The starting design is a 122-residue nanobody modelled against an LpdD-like chaperone-like domain-containing protein from Candidatus Hadarchaeia. Its CDR3 runs alongside a target strand, while CDR1, CDR2 and several framework residues cover a neighbouring, largely hydrophobic surface.

Starting design: QVQLQESGGGLVQAGGSLRLSCAASGNISRIVWAGWYRQAPGKEREFVASIIFGGLTFYADSVKGRFTISRDNAKNTVYLQMNSLKPEDTAVYYCAVIVTNYISDNDDYFYWGQGTQVTVSS

Target: MEESCLRISVGKGKHRVQLALLLAGKDIVTVISGGDHPHVGAVAVAISRPSRKNPDKLSATSSTFTLVGHKDDVVAKSASEELARELNRVVVVSAGIHLNNASEIDIQELVQNSQRAVKKAINILKKRTDLKS

Modelled complex:
Amino acid sequence: MEESCLRISVGKGKHRVQLALLLAGKDIVTVISGGDHPHVGAVAVAISRPSRKNPDKLSATSSTFTLVGHKDDVVAKSASEELARELNRVVVVSAGIHLNNASEIDIQELVQNSQRAVKKAINILKKRTDLKS
Amino acid sequence: QVQLQESGGGLVQAGGSLRLSCAASGNISRIVWAGWYRQAPGKEREFVASIIFGGLTFYADSVKGRFTISRDNAKNTVYLQMNSLKPEDTAVYYCAVIVTNYISDNDDYFYWGQGTQVTVSS
């Protein structure tokens, strides 16, 4: 495997989420971590396929393995499906976000920052980006 | 620090081909992402194609099958081969690169070229 790694950081302080995206040949391996104790809480694998309802669009099929808690599995599943659909590749996502004594607002911020990191990765790789000169 | 020089634009008849080049120079250790965008008069700048480290490529639906992005790592140069050109492809084409593998919220991570005009006559 080559040194093909893109790292994205979203948010500040205890709400910071980091995304690392690596290539395994033409497939994608992504790690999403955040909070004060990054770890592996869940892993999801997704593949793209034509949508059954609209064959001109892509959808994704995923499988998720949960190690701890349900929030990491939701992040891993959502990220793997969005990445696979948008990039048309096999995608693995490991998610591990933990914050001691997290309030409900802290959890929402971490999940939102995870979603923002995934969208930024997609925008860099294939879609519209900020066009500053 | 990083400078991009685009070339290869011009006037071509519909159905024709052009090859755009984007040569990067300056303090560059590596290019992790390179891409082409275009802007037609009165329209927003739009994504055309990109290539990342390891050779993975992405294309806008409007150019798939007609355009091919490639790179020459030894020359720090990115190419866009444009075949089967249509009048709708008329635009200023901009090269862009990312020379860092770490991106945060507040970073401006793109270096942009000045653009090269492509005009496709019917």
């Amino acid at each position: 495997m080559e040194e093909s790694c893109l790292r994205i950081s979203v948010g500040k302080g205890k709400h910071r989420v980091q995304l690392a995206l690596l290539l395994a040949g033409k497939d994608i391996v992504t790690v999403i971590s955040g909070g004060d104790h990054p770890h592996v809480g869940a892993v999801a694998v997704a593949i793209s396929r034509p949508s059954r309802k609209n064959p001109d669009k892509l959808s994704a099929t995923s499988s998720t393995f949960t190690l701890v808690g349900h929030k990491d599995d939701v992040v891993a599943k959502s990220a793997s499906e969005e990445l696979a659909r948008e990039l048309n590749r096999v995608v693995v996502v490991s998610a591990g976000i933990h914050l001691n004594n997290a309030s409900e607002i802290d959890i929402q911020e971490l999940v939102q920052n995870s979603q923002r990191a995934v969208k930024k990765a997609i925008n860099i790789l294939k879609k519209r980006t900020d066009l500053k000169s | 620090q990083v400078q991009l020089q685009e070339s290869g634009g011009g006037l071509v008849q519909a159905g024709g081909s052009l090859r755009l080049s984007c040569a990067a120079s300056g303090n560059i250790s590596r290019i992790v992402w390179a891409g082409w965008y275009r802007q037609a008069p009165g329209k927003e700048r739009e994504f055309v194609a990109s290539i990342i480290f390891g050779g993975l490529t992405f294309y806008a639906d409007s150019v798939k099958g007609r355009f091919t992005i490639s790179r020459d790592n030894a020359k720090n140069t990115v190419y866009l081969q444009m075949n089967s050109l249509k009048p709708e492809d008329t635009a200023v084409y901009y090269c862009a690169v990312i020379v860092t593998n770490y991106i945060s919220d507040n970073d401006d991570y793109f270096y942009w070229g000045q653009g090269t005009q492509v005009t496709v006559s019917s």

Numbering is sequential along each chain and follows no antibody scheme. The binder's Asn101, Ile103 and Asp105 form backbone hydrogen bonds with target Arg7 and Ser9. Binder Trp33, Ile52 and Phe58 rest against the target helix carrying Ile124 and Leu125, and binder Leu56 meets target Leu23 and Arg89. All structures and binding effects here are computed estimates that await experimental confirmation. Each variant is compared with the baseline, the best design up to that point.

Q: Does I103Y give this binder better affinity than the baseline has?

A: No, predicted affinity is far poorer, and the model cannot place the variant reliably. Binder Ile103 pairs with the backbone of target Arg7 and Ser9 while touching target Ile124. A tyrosine ring may be too large for this spot between strand and helix.

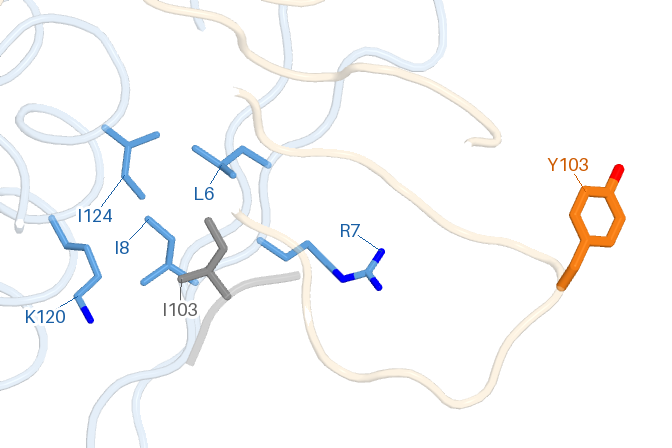
I103Y overlaid on the baseline pose near target Arg7 and Ile124, with the old side chain gray, the new one orange and target residues blue. In every panel, a dashed line is a polar contact in that particular model; the description keeps to bonds found in a majority of the models.

Q: Is this binder improved by W33A and F53K?

A: It appears not; predicted binding worsens sharply, with no dependable pose. Binder Trp33 lies against target Ile124 and hydrogen-bonds to its backbone, while binder Phe53 touches target Ser4. Removing both rings probably sacrifices buried surface, though the cost of each is unknown.

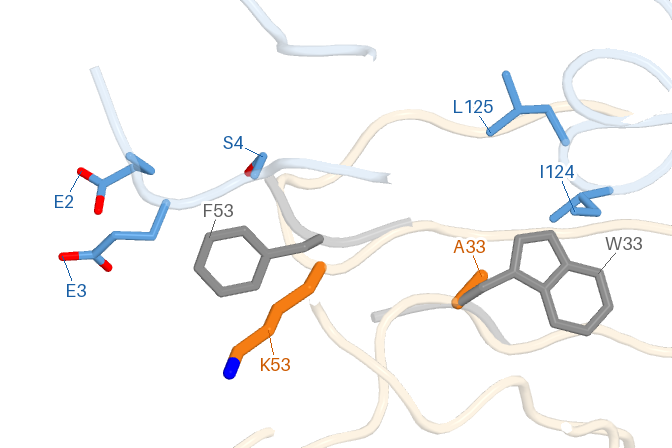
W33A and F53K overlaid on the baseline pose, with target Ser4, Ile124 and Leu125.

Q: What's the verdict on L56K with F58R?

A: Unfavourable, with much weaker predicted binding and no trustworthy placement. Binder Leu56 and Phe58 cover target Leu23, Leu87 and Leu125, along with Arg89 and Lys126. Two new positive charges probably suit neither those leucines nor their basic neighbours.

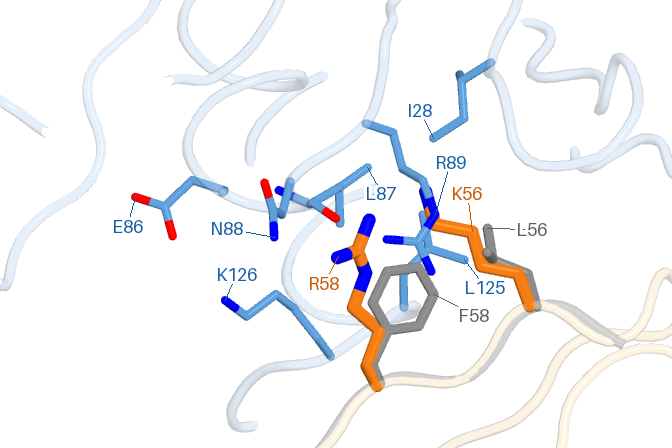
L56K and F58R overlaid on the baseline pose, with target Leu87, Arg89, Leu125 and Lys126.

Q: Is N101Y an upgrade over the baseline?

A: No, it's a large predicted downgrade, and the bound arrangement becomes uncertain. Binder Asn101 pairs with target Arg7 through the backbone. Tyrosine could in principle make the same bond, so its bulk is the likelier problem.

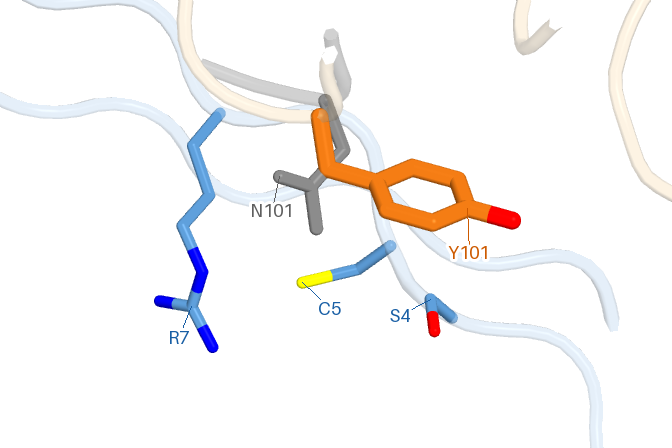
N101Y beside target Ser4, Cys5 and Arg7.

Q: Do N101V and D105K give better affinity than the baseline has?

A: No, computed affinity is much poorer, and no convincing pose emerges. Both positions pair with the target strand, and binder Asp105 also contacts target Val10 and Gly11. Lysine may be repelled by nearby target Lys120, but the valine could contribute too.

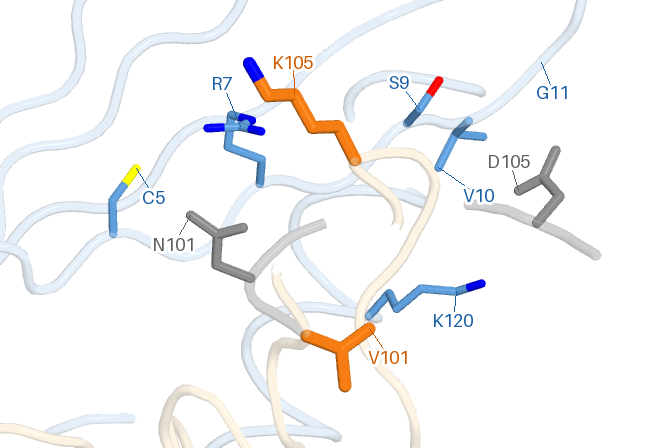
N101V and D105K overlaid on the baseline pose, with target Arg7, Ser9 and Lys120.

Q: Is this binder improved by R30I?

A: It appears not; predicted binding is about the same, so the starting design remains the baseline. Binder Arg30 only grazes target Glu3, and isoleucine only grazes target Ser4, suggesting a peripheral position. Binder Ser50 loses its hydrogen bond to target Leu125 without evident cost.

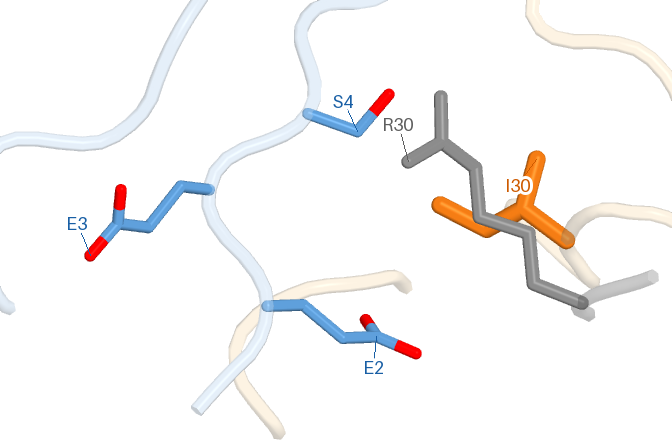
R30I near target Glu2, Glu3 and Ser4.

Q: What's the verdict on G55S with D105E?

A: Favourable: predicted binding improves, and both mutations enter the baseline. Binder Glu105 keeps the aspartate's contacts with target Ser9, Val10 and Gly11, and its backbone gains a hydrogen bond to target Lys120. Its longer acidic side chain may suit this basic neighbourhood. In CDR2, Ser55 brushes target Leu23 where glycine has no lasting contact, binder Leu56 reaches target Ile28, and binder Ile52 trades target Leu23 for Leu6. Either mutation could account for the gain.

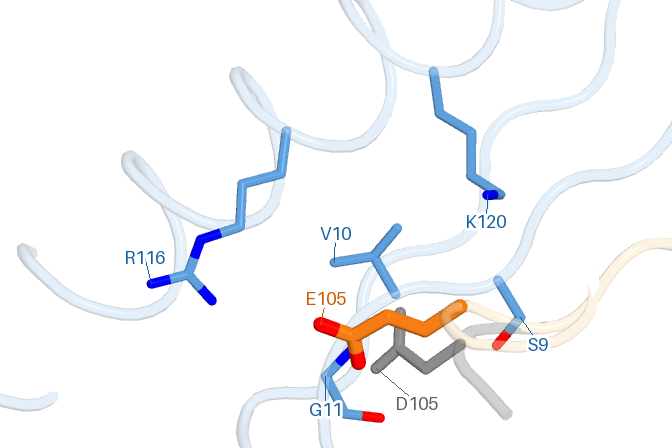
D105E among target Ser9, Val10, Gly11, Arg116 and Lys120.

Q: Is R30S with S104D an upgrade over the baseline?

A: No, it's a predicted sideways move, and neither mutation is kept. Binder position 30 gives up target Glu3, while binder Asp104 sits more closely against target Ser9 than serine does. The pose shifts, letting binder Arg71 form a salt bridge with target Glu3 as some contacts with target Leu6, Leu125 and Lys126 disappear. The gains and losses may cancel.

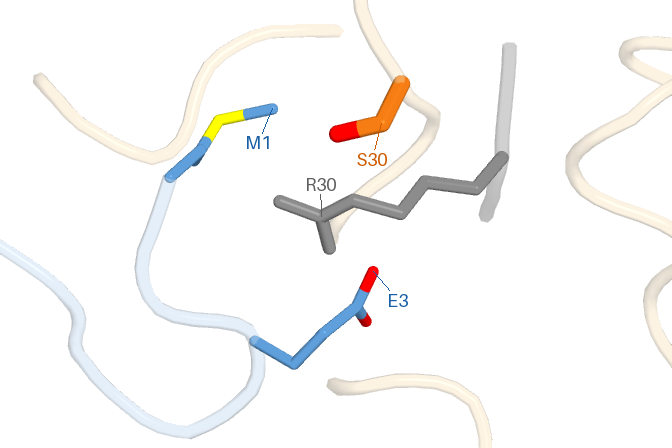
R30S near target Met1 and Glu3.

Q: Do V99T and Y102E give better affinity than the baseline has?

A: Yes, predicted affinity is better, and both are carried forward. Binder Tyr102 lies against target Arg7 and Ser9, whereas glutamate leaves Ser9 and adds a salt bridge to Arg7. Binder position 99 has no persistent target contact with either side chain. The charge pairing is the visible change, but threonine could act through the shape of CDR3, so neither gets sole credit.

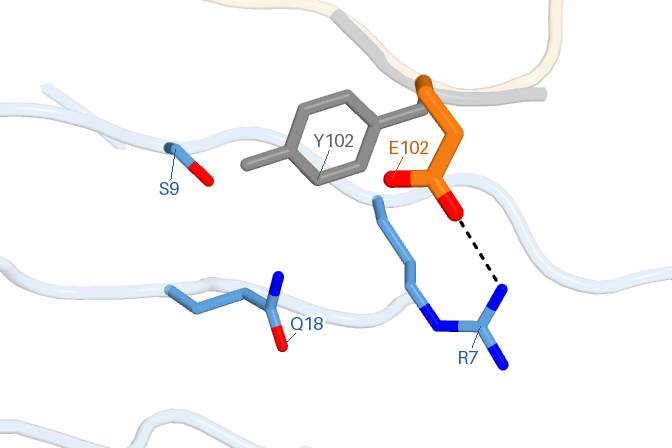
Y102E beside target Arg7, Ser9 and Gln18.

Q: Is this binder improved by F53I and T57V?

A: It appears not; modelled binding worsens greatly. Binder Phe53 spreads across target Glu3 through Leu6 and also Leu23, while isoleucine reaches only the two leucines. Binder position 57 loses its backbone hydrogen bond to target Arg89. Together these losses probably loosen the hold of CDR2.

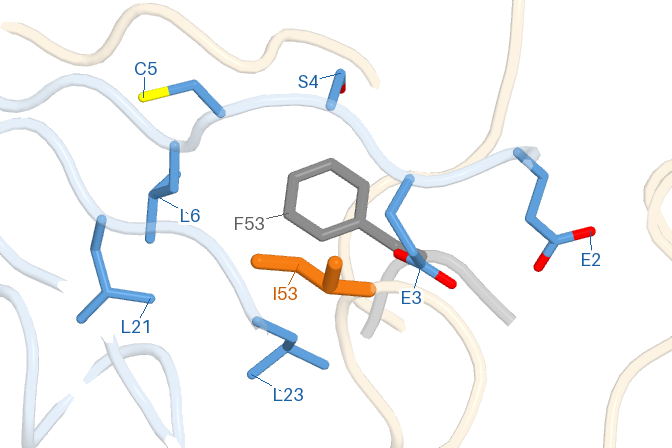
F53I with target Glu3, Ser4, Cys5, Leu6 and Leu23.

Q: What's the verdict on T100I with E102F?

A: Unfavourable, with far weaker predicted binding and no reliable model of the complex. Phenylalanine cannot keep binder Glu102's salt bridge to target Arg7, and binder Thr100 only skims target Leu6. Two hydrophobic replacements might disturb the strand-pairing loop, but the cause is unresolved.

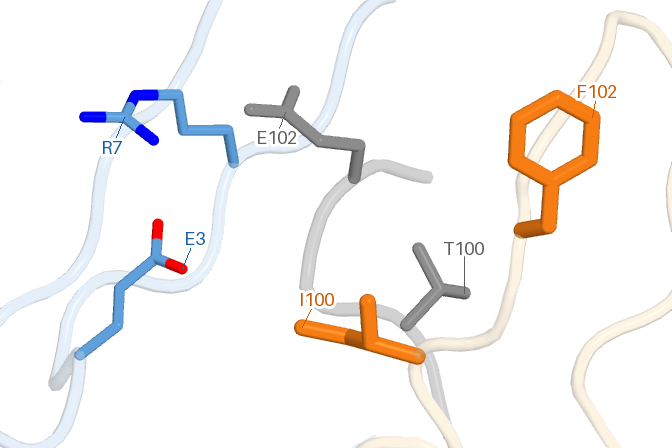
T100I and E102F overlaid on the baseline pose, with target Glu3 and Arg7.

Q: Is R30G with F53L an upgrade over the baseline?

A: No, it's a steep predicted downgrade. Binder Leu53 keeps target Ser4, Cys5 and Leu23 but misses Glu3 and Leu6, and binder Gly30 loses the arginine's faint contact. Since position 30 tolerates other replacements, the missing ring is the likelier cause, although glycine might also loosen CDR1.

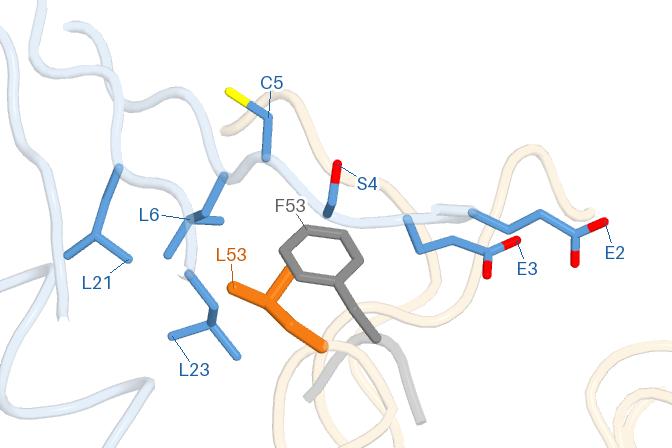
F53L with target Glu3, Ser4, Cys5, Leu6 and Leu23.

Q: Does I52L give better affinity than the baseline has?

A: Yes, computed affinity is better, and the mutation joins the baseline. In CDR2, Leu52 stays against target Leu125 but loses target Leu6. Elsewhere, binder Tyr109 gains a hydrogen bond to target Lys120, and binder Leu56 leaves target Lys26. Leucine branches farther from the backbone than isoleucine and may fit this hydrophobic patch more comfortably, though the contacts alone don't establish why.

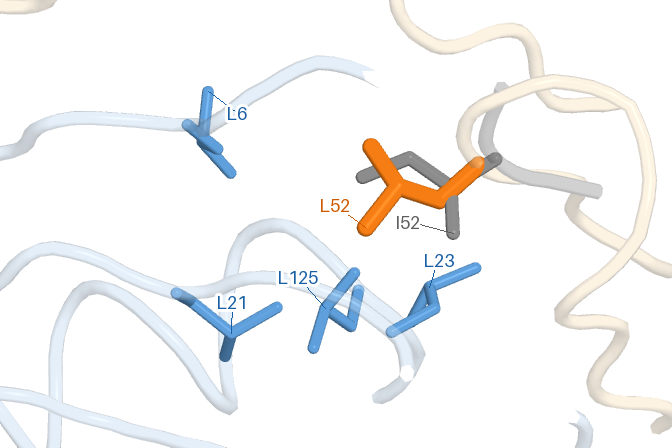
I52L among target Leu6, Leu21, Leu23 and Leu125.

Q: Is this binder improved by L52A and T100V?

A: It appears not; predicted binding is much worse. Binder Ala52 scarcely reaches target Leu125, and binder Val100 loses the threonine's light touch on target Leu6. Binder Thr57 also loses its hydrogen bond to target Arg89, and new contacts elsewhere don't compensate. Alanine plausibly leaves a gap, although its effect is not isolated.

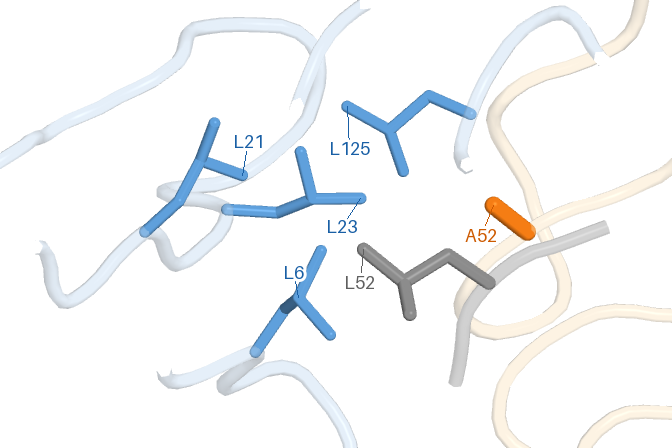
L52A among target Leu6, Leu21, Leu23 and Leu125.

Q: What's the verdict on N101P with Y109N?

A: Neutral. Predicted binding is essentially unchanged, and the baseline stands. Binder Pro101 loses the hydrogen bond to target Cys5 but keeps the backbone bond to target Arg7, presumably through its carbonyl, since proline has no amide hydrogen. Binder Asn109 drops the tyrosine's contacts with target Lys120 and Ile124, while binder Leu52 gains target Leu6. The lost contacts may be dispensable or offset.

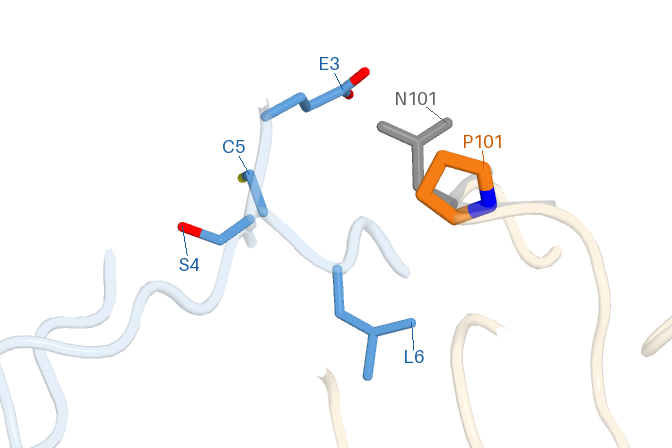
N101P beside target Ser4, Cys5 and Leu6.

Q: Is E102Y an upgrade over the baseline?

A: No, it's a sideways move in the predictions, so binder Glu102 stays. The restored tyrosine still lies against target Arg7, without a salt bridge. That suggests the bridge is not essential, and cautions against crediting it for the earlier gain from V99T with Y102E.

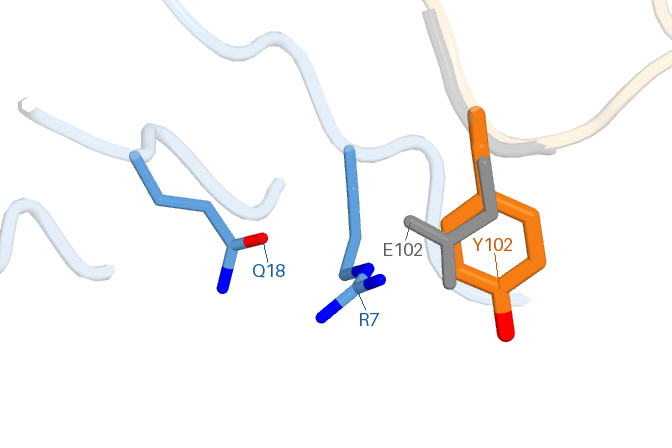
E102Y beside target Arg7 and Gln18.

Q: Does L52V give better affinity than the baseline has?

A: No, expected affinity is far poorer. Binder Val52 still touches target Leu125, and the only contact lost is between binder Leu56 and target Ile28. That seems little for so large a drop, but the shorter side chain may underfill the patch, consistent with the alanine variant.

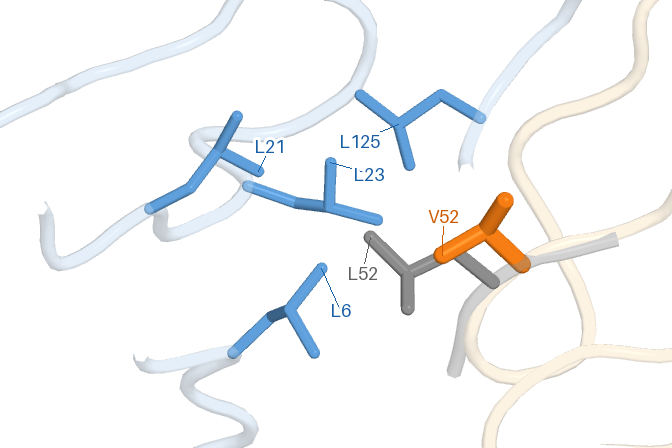
L52V among target Leu6, Leu21, Leu23 and Leu125.

Q: Is this binder improved by S50G and F110P?

A: It appears not; predicted binding worsens, and neither is kept. Binder Gly50 loses the serine's hydrogen bond to the backbone of target Leu125, while binder position 110 shifts its glancing contact from target Ile124 to Thr129. Binder Ile103 and Tyr109 both leave target Ile124, perhaps because proline reshapes CDR3. A new salt bridge between binder Glu44 and target Arg128 does not make up the difference.

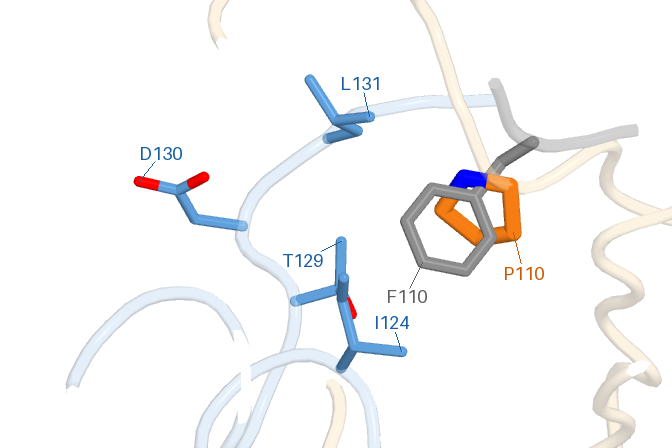
F110P near target Ile124, Thr129 and Leu131.

The best design overall carries I52L, G55S, V99T, Y102E and D105E. It is predicted to bind far better than the starting design, with moderate confidence in the modelled interface.

Final design: QVQLQESGGGLVQAGGSLRLSCAASGNISRIVWAGWYRQAPGKEREFVASILFGSLTFYADSVKGRFTISRDNAKNTVYLQMNSLKPEDTAVYYCAVITTNEISENDDYFYWGQGTQVTVSS

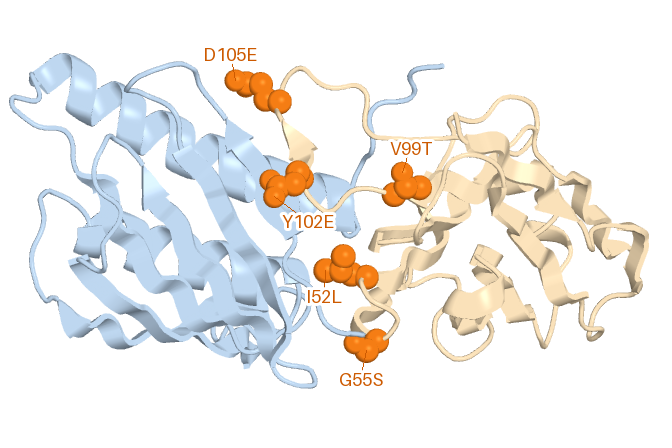
The whole final complex, with the target pale blue, the binder pale orange and side chains that differ from the start as orange spheres.

The predictions favour a binder that pairs CDR3 with the target strand at Arg7 and Ser9 through the backbone of binder positions 101, 103 and 105. They favour a compact residue such as asparagine at 101, and isoleucine at 103 against target Leu6 and Ile124. An acidic residue suits binder position 105, where the final glutamate forms a salt bridge with target Arg116. Binder position 102 accepts glutamate or tyrosine.

On the adjoining hydrophobic surface, the predictions favour leucine at binder position 52 and a broad aromatic ring at 53. They also support keeping binder Trp33, Leu56 and Phe58, and the hydrogen bonds from binder Ser50 and Thr57, though on this surface only position 52 is tested alone. They argue against tyrosine at binder positions 101 or 103, a smaller side chain at 52, and paired positive charges at 56 and 58.